# A helical minibinder against an Armatimonadota thioredoxin

The chosen site on this thioredoxin, from an Armatimonadota bacterium, posed a mixed chemical problem. Methionines, prolines and a tyrosine offered nonpolar surface, but they sat among acidic residues and lysines, so a binder had to cover the one without stranding the charges of the other.

Target sequence: MAVPKNPQSRVTAVKNISSSAKSVKKTKPAAQAKLPKLVDLGAEKCMPCKMMVPVLEELRKEYKGKLEVVFIDVWKDRDAGEKYKIRAIPTQIFYDKNGKELARHEGYIPKEDIIKIFKEKGVEL

Starting binder, 89 residues: GEEEVIRYIRSGEFRRIAREFLRQFGFVSEEDVSEFVEFLIEQVRRGNLTGRELREFIRAAFRAAENKEFRERFRSLRDLLRMFRRVFR

Every structure and every effect on binding described here was predicted by computation, not measured.

In the starting model, the binder's helix 4 lay across the target's Met47, Met51 and Tyr108. Helix 5 faced the target's Glu58 and Glu112, and helix 6 reached its Lys50, Met51 and Glu57. Each variant was built on the best design so far and compared with it.

## Helix 4 and the methionine patch

The first variant combined E53W and F57Y, and computed binding went down. The binder's Glu53 had rested on the target's Met47, and its Phe57 on Met47 and Met51. The variant could not be docked reliably, so its contacts were unknown. A bulky indole and an added hydroxyl may both have been hard to accommodate there.

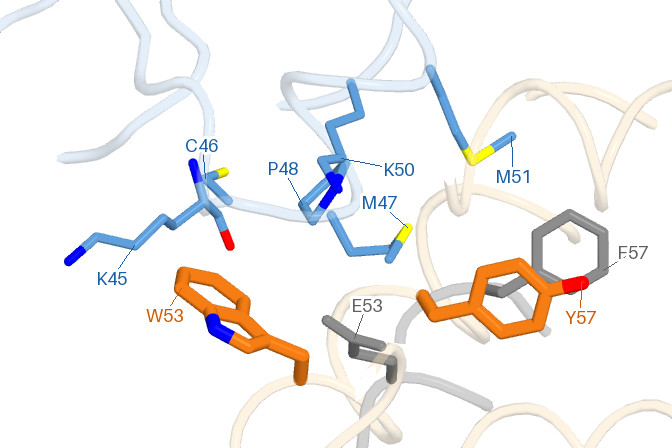
E53W and F57Y near the target's Met47, Lys50 and Met51, with old side chains in gray, new ones in orange and target residues in blue. In every panel, a dashed line is a polar contact in that particular model; the discussion ignores those that don't recur across predictions.

With E56L and A60F, the design was inferior by the score. The binder's Glu56 had lain against the target's Met47 and its Ala60 against Met51, and no dependable pose survived their replacement. Hydrophobic groups suit methionine in principle, but a phenyl ring may have needed more room than the alanine left.

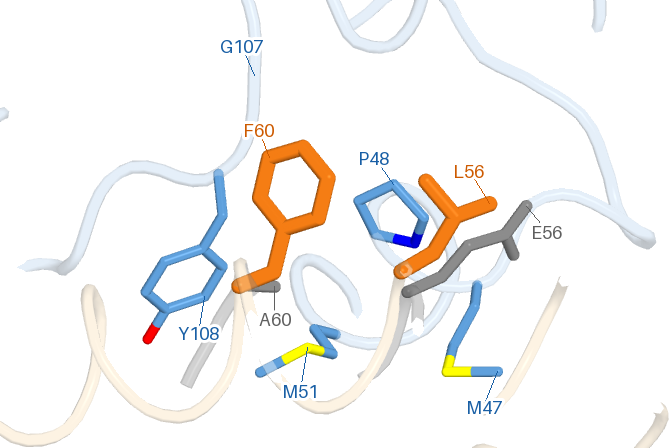
E56L and A60F beside the target's Met47, Pro48, Met51 and Tyr108.

Pairing F57Y with E69R also lowered computed binding. The binder's Glu69, in helix 5, had packed against the target's Glu112, so arginine looked electrostatically reasonable. The placement became uncertain, however, and the charge reversal could not be judged apart from the tyrosine.

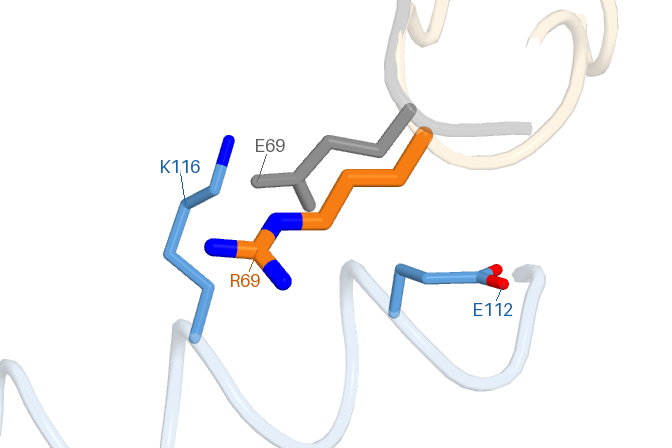
E69R, overlaid on the earlier design's pose, near the target's Glu112 and Lys116.

F57M with A60L came out inferior by the score. Both binder positions had touched the target's Met51 and both stayed nonpolar, yet the model found no settled arrangement. Shape probably mattered here as well as hydrophobicity.

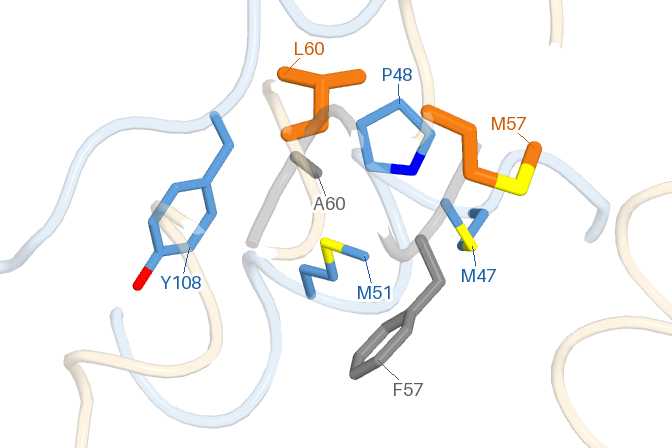
F57M and A60L near the target's Met47, Met51 and Tyr108.

A64I was tried alone, and computed binding fell. The binder's Ala64 had sat against the target's Tyr108, and with isoleucine the pose was no longer trustworthy. I would infer that the helix passed too close to the ring for a branched side chain. The starting design remained the best so far.

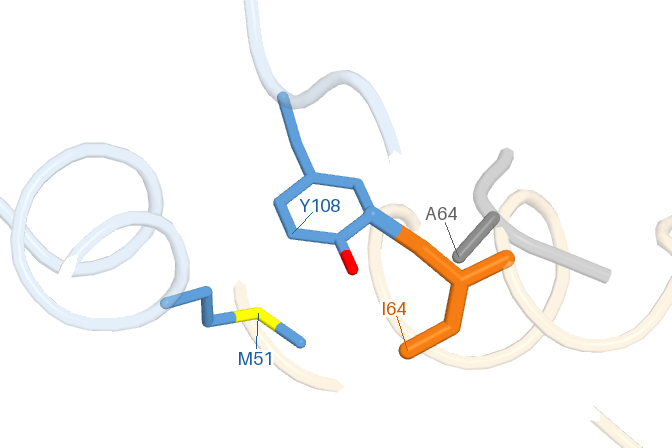
A64I next to the target's Met51 and Tyr108.

## The loop at position 48 and helices 4 to 6

N48K sent computed binding sharply up. The binder's Asn48, in a loop, had made no consistent contact, and the lysine only grazed the target's Met47 and Lys50. Elsewhere, the binder's Arg89 gained a salt bridge to the target's Glu57, while its Asn67 came away from the target's Pro110. These modest shifts hardly explained so large a gain, which may have been indirect. The mutation was carried forward.

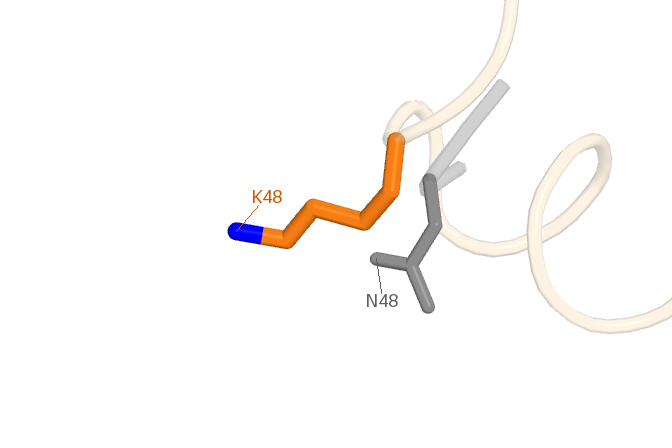
N48K, with no target residue near enough to be drawn.

After E69D and F70L, computed binding dropped steeply. The binder's Glu69 had packed on the target's Glu112, which its Phe70 had only brushed, and the variant gave no credible pose. Losing the aromatic ring might have disturbed the seating of helix 5, though the shortened acid could also have contributed.

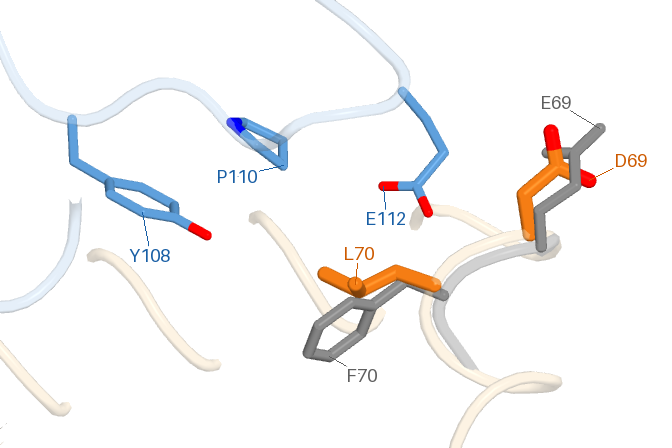
E69D and F70L, overlaid on the earlier pose, near the target's Tyr108, Pro110 and Glu112.

The variant with F57E and R89L was far inferior by the score, and could not be placed with any certainty. One mutation put a carboxylate where the binder had covered the target's Met47 and Met51. The other removed the positive charge that had paired with the target's Glu57. Either could plausibly have been costly.

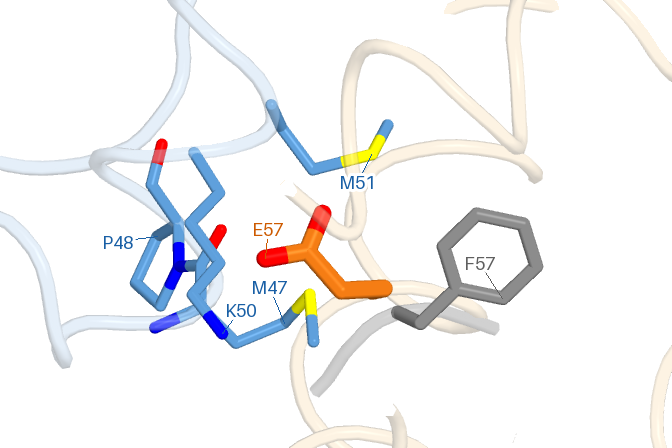
F57E, overlaid on the earlier pose, near the target's Met47, Lys50 and Met51.

I58M and R59E together raised computed binding. Neither of these helix 4 positions touched the target consistently before or after, so the contacts offered no explanation. Altered packing or charge balance within the binder was possible. Both mutations joined N48K in the best design so far.

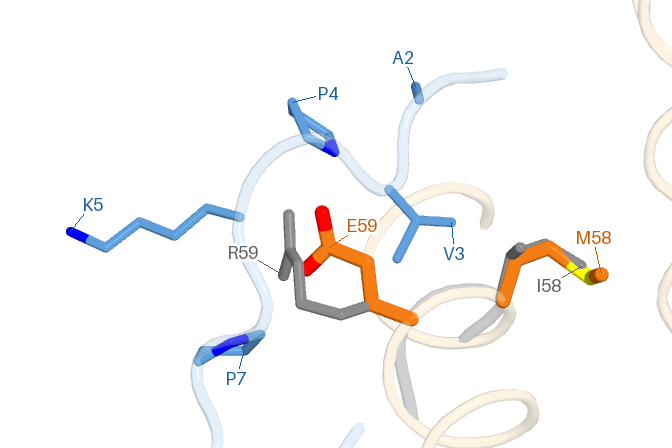
I58M and R59E, with the old binder overlaid on the new pose, near the target's Ala2, Val3, Pro4, Lys5 and Pro7.

With E69G and M83Y, the design was far superior by the score. The binder's Met83, in helix 6, had scarcely reached the target's Pro54, whereas tyrosine packed against it, a familiar pairing of aromatic ring and proline. Glycine at 69 nearly gave up contact with the target's Glu112, perhaps relieving repulsion between two acids. The binder's Arg63 also began to pack on the target's Tyr108 and formed a salt bridge with Asp113. The two mutations could not be credited separately, and both were kept.

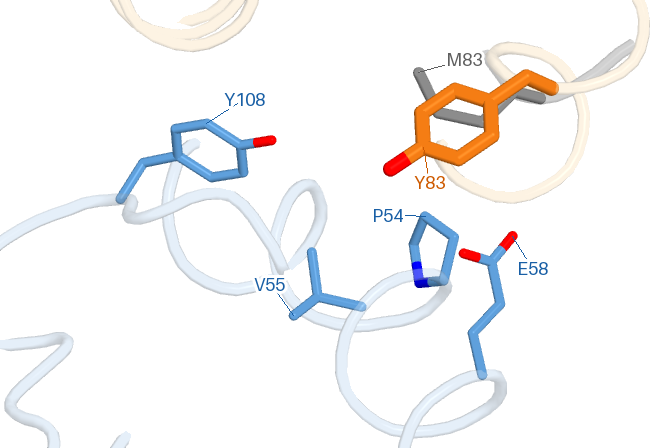
M83Y beside the target's Pro54, Val55, Glu58 and Tyr108.

## The acidic rim and the Tyr108 loop

F57Y with R86K brought computed binding down. The binder's Tyr57 still covered both target methionines. Its Arg86 had packed on the target's Pro54 and Glu58 and bridged to both Glu57 and Glu58, while lysine kept only Pro54 and the Glu57 bridge. A broad guanidinium group can engage two acids more readily than an amine can, although the tyrosine may have shared the blame.

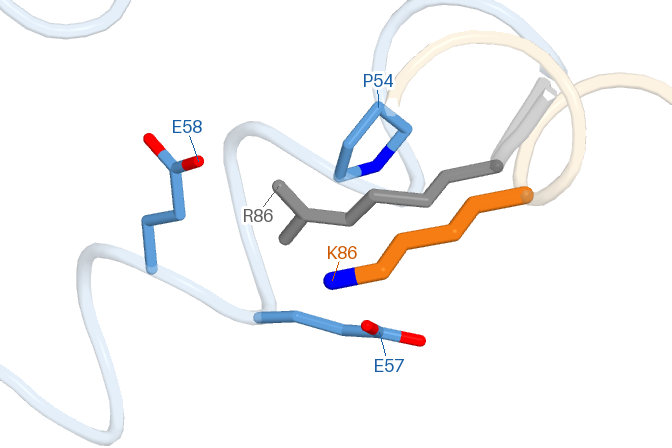
R86K facing the target's Pro54, Glu57 and Glu58.

N67S left computed binding essentially unchanged. The binder's Asn67, in the loop after helix 4, had packed on the target's Glu112 and hydrogen-bonded to Asp113. Serine lost both contacts but settled on the target's Pro110, apparently an even exchange. It was not adopted.

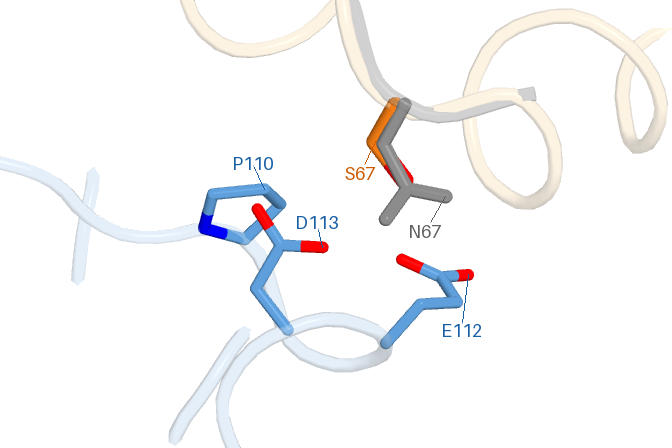
N67S near the target's Pro110, Glu112 and Asp113.

When A64R was combined with R89K, computed binding fell a long way. Lysine at 89 preserved the bridge to the target's Glu57. Arginine at 64 left the target's Tyr108, which alanine had touched, for Pro110 and a salt bridge with Glu112. The binder's Arg63 traded its packing on Tyr108 for a hydrogen bond to that residue's backbone. Its Asn67 lost the bond to the target's Asp113, and its Arg86 stopped packing on Glu58. As with isoleucine, a larger residue at 64 probably spoiled a close fit, though here it was not tested alone.

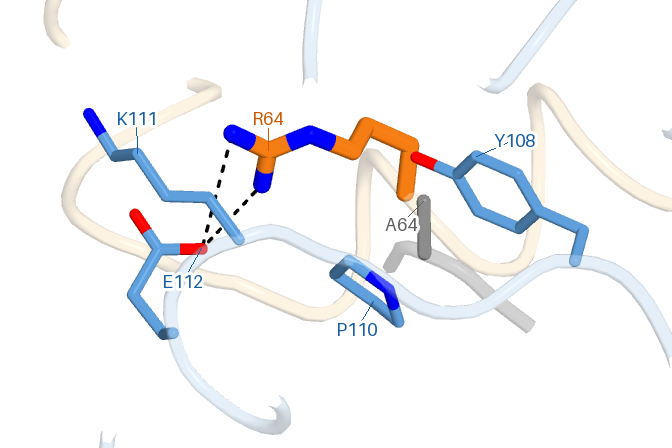
A64R beside the target's Tyr108, Pro110, Lys111 and Glu112.

R86S, on its own, was far inferior by the score. Serine lost the salt bridges to the target's Glu57 and Glu58 and kept only a glancing contact with Pro54. This isolated the binder's Arg86 as important, presumably for both its reach and its charge.

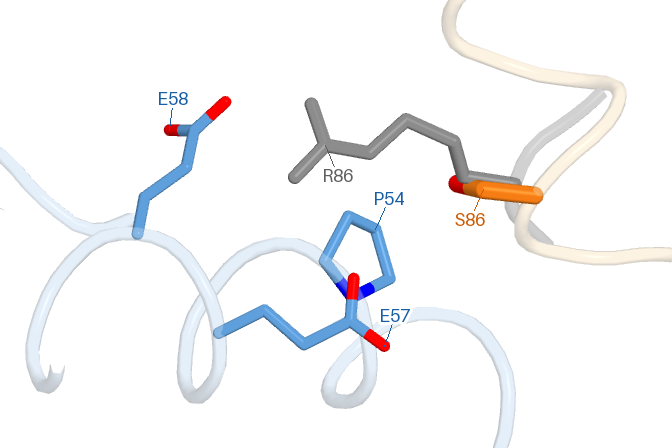
R86S opposite the target's Pro54, Glu57 and Glu58.

Computed binding declined with E53D and R73Q. The shorter acid at 53 stayed on the target's Met47 but lost the salt bridge that glutamate had made with Lys50. The binder's Arg73 had bridged to the target's Glu58 and Glu112, whereas glutamine merely skimmed Glu58. The binder's Asn67 hydrogen bond and the packing of its Arg86 on Glu58 also disappeared. These losses seemed to outweigh any benefit of removing a positive charge near the target's Lys111.

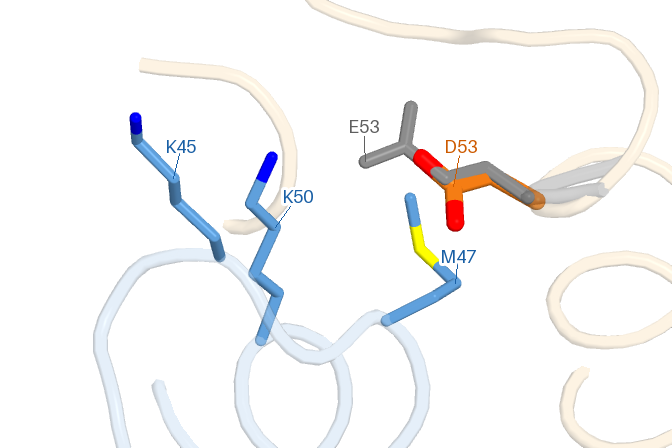
E53D near the target's Lys45, Met47 and Lys50.

R63N proved inferior by the score. The binder's Arg63 had both lain on the target's Tyr108 and paired with Asp113, while asparagine hardly reached the ring and made no bridge. The binder's Asn67 also slid from the target's Glu112 to Pro110. The short, neutral amide apparently could do neither of arginine's jobs.

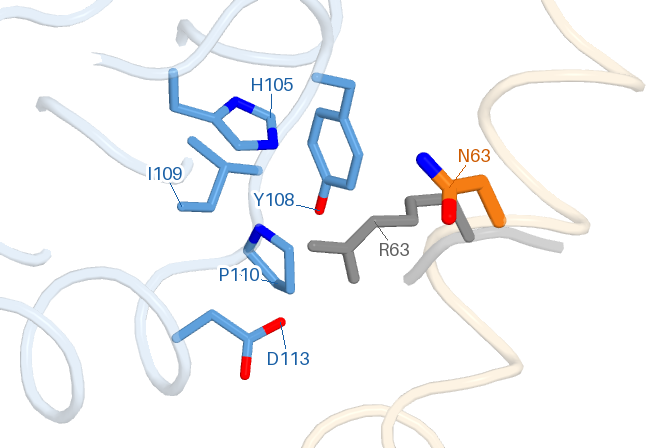
R63N near the target's Tyr108, Pro110 and Asp113.

For N67P, computed binding held about level. Proline gave up the hydrogen bond to the target's Asp113 but packed on Pro110 and Glu112, and the binder's Arg63 gained contact with Pro110 too. Like the serine result, this suggested that the bond was replaceable. Asparagine stayed.

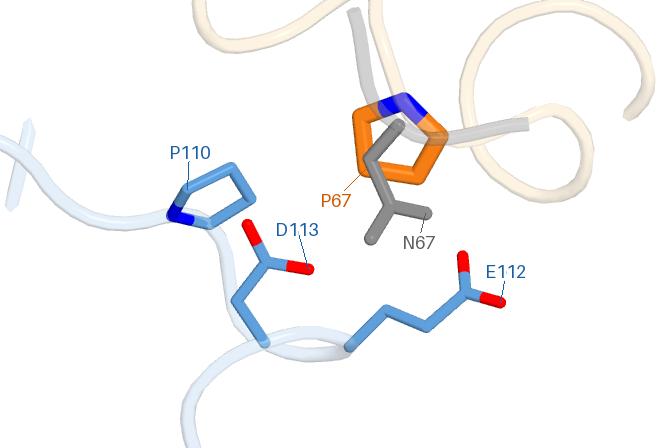
N67P beside the target's Pro110, Glu112 and Asp113.

F57Y with G69M lowered computed binding. Tyrosine kept phenylalanine's contacts with the target's Met47 and Met51, and methionine packed on the target's Glu112, which glycine had only grazed. The contacts did not explain the decline. Every variant containing F57Y had lost ground, but each had also carried a second mutation.

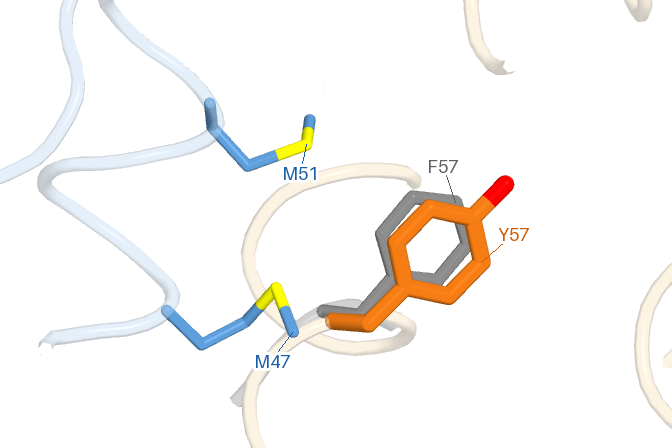
F57Y against the target's Met47 and Met51.

## The whole interface

The best design overall carried N48K, I58M, R59E, E69G and M83Y. It was far superior to the start by the score, and its interface was predicted with confidence.

Final sequence: GEEEVIRYIRSGEFRRIAREFLRQFGFVSEEDVSEFVEFLIEQVRRGKLTGRELREFMEAAFRAAENKGFRERFRSLRDLLRYFRRVFR

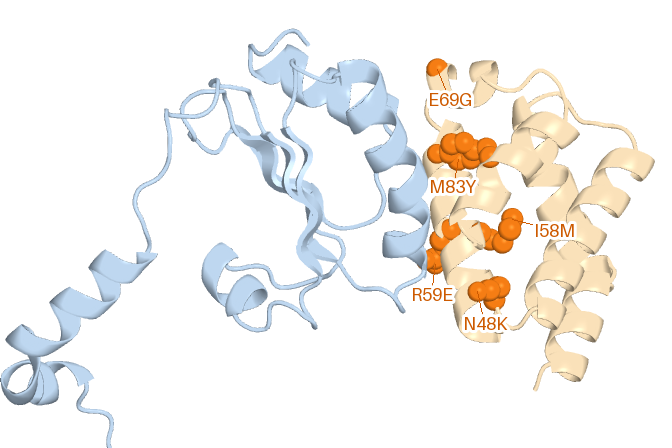
The final complex, with the target in pale blue, the binder in pale orange and side chains that differ from the start as orange spheres.

The predictions favored a close nonpolar fit over the target's Met47 and Met51, supplied mainly by the binder's Phe57, Ala60, Phe84, Val87 and Phe88. They favored small residues at binder positions 60 and 64, against the target's Tyr108, with the cleaner evidence at 64. The preferred design also placed an aromatic ring at 83 on the target's Pro54 and had glycine at 69, although those two arrived together.

Around that core, the models favored long charged side chains. The binder's Arg86 spanning the target's Glu57 and Glu58, and its Arg63 joining Tyr108 and Asp113, were each supported by a single-mutation variant. Less direct support went to the binder's Arg73 between the target's Glu58 and Glu112, its Arg89 at Glu57, and its Glu53 at Lys50. Lysine at binder position 48 was strongly favored for unclear reasons, while position 67 tolerated asparagine, serine or proline. The changes to avoid, on these predictions, were added bulk on the contact face of helix 4, polar replacements for the binder's Phe57, and shortening the side chains that reached the target's charged rim.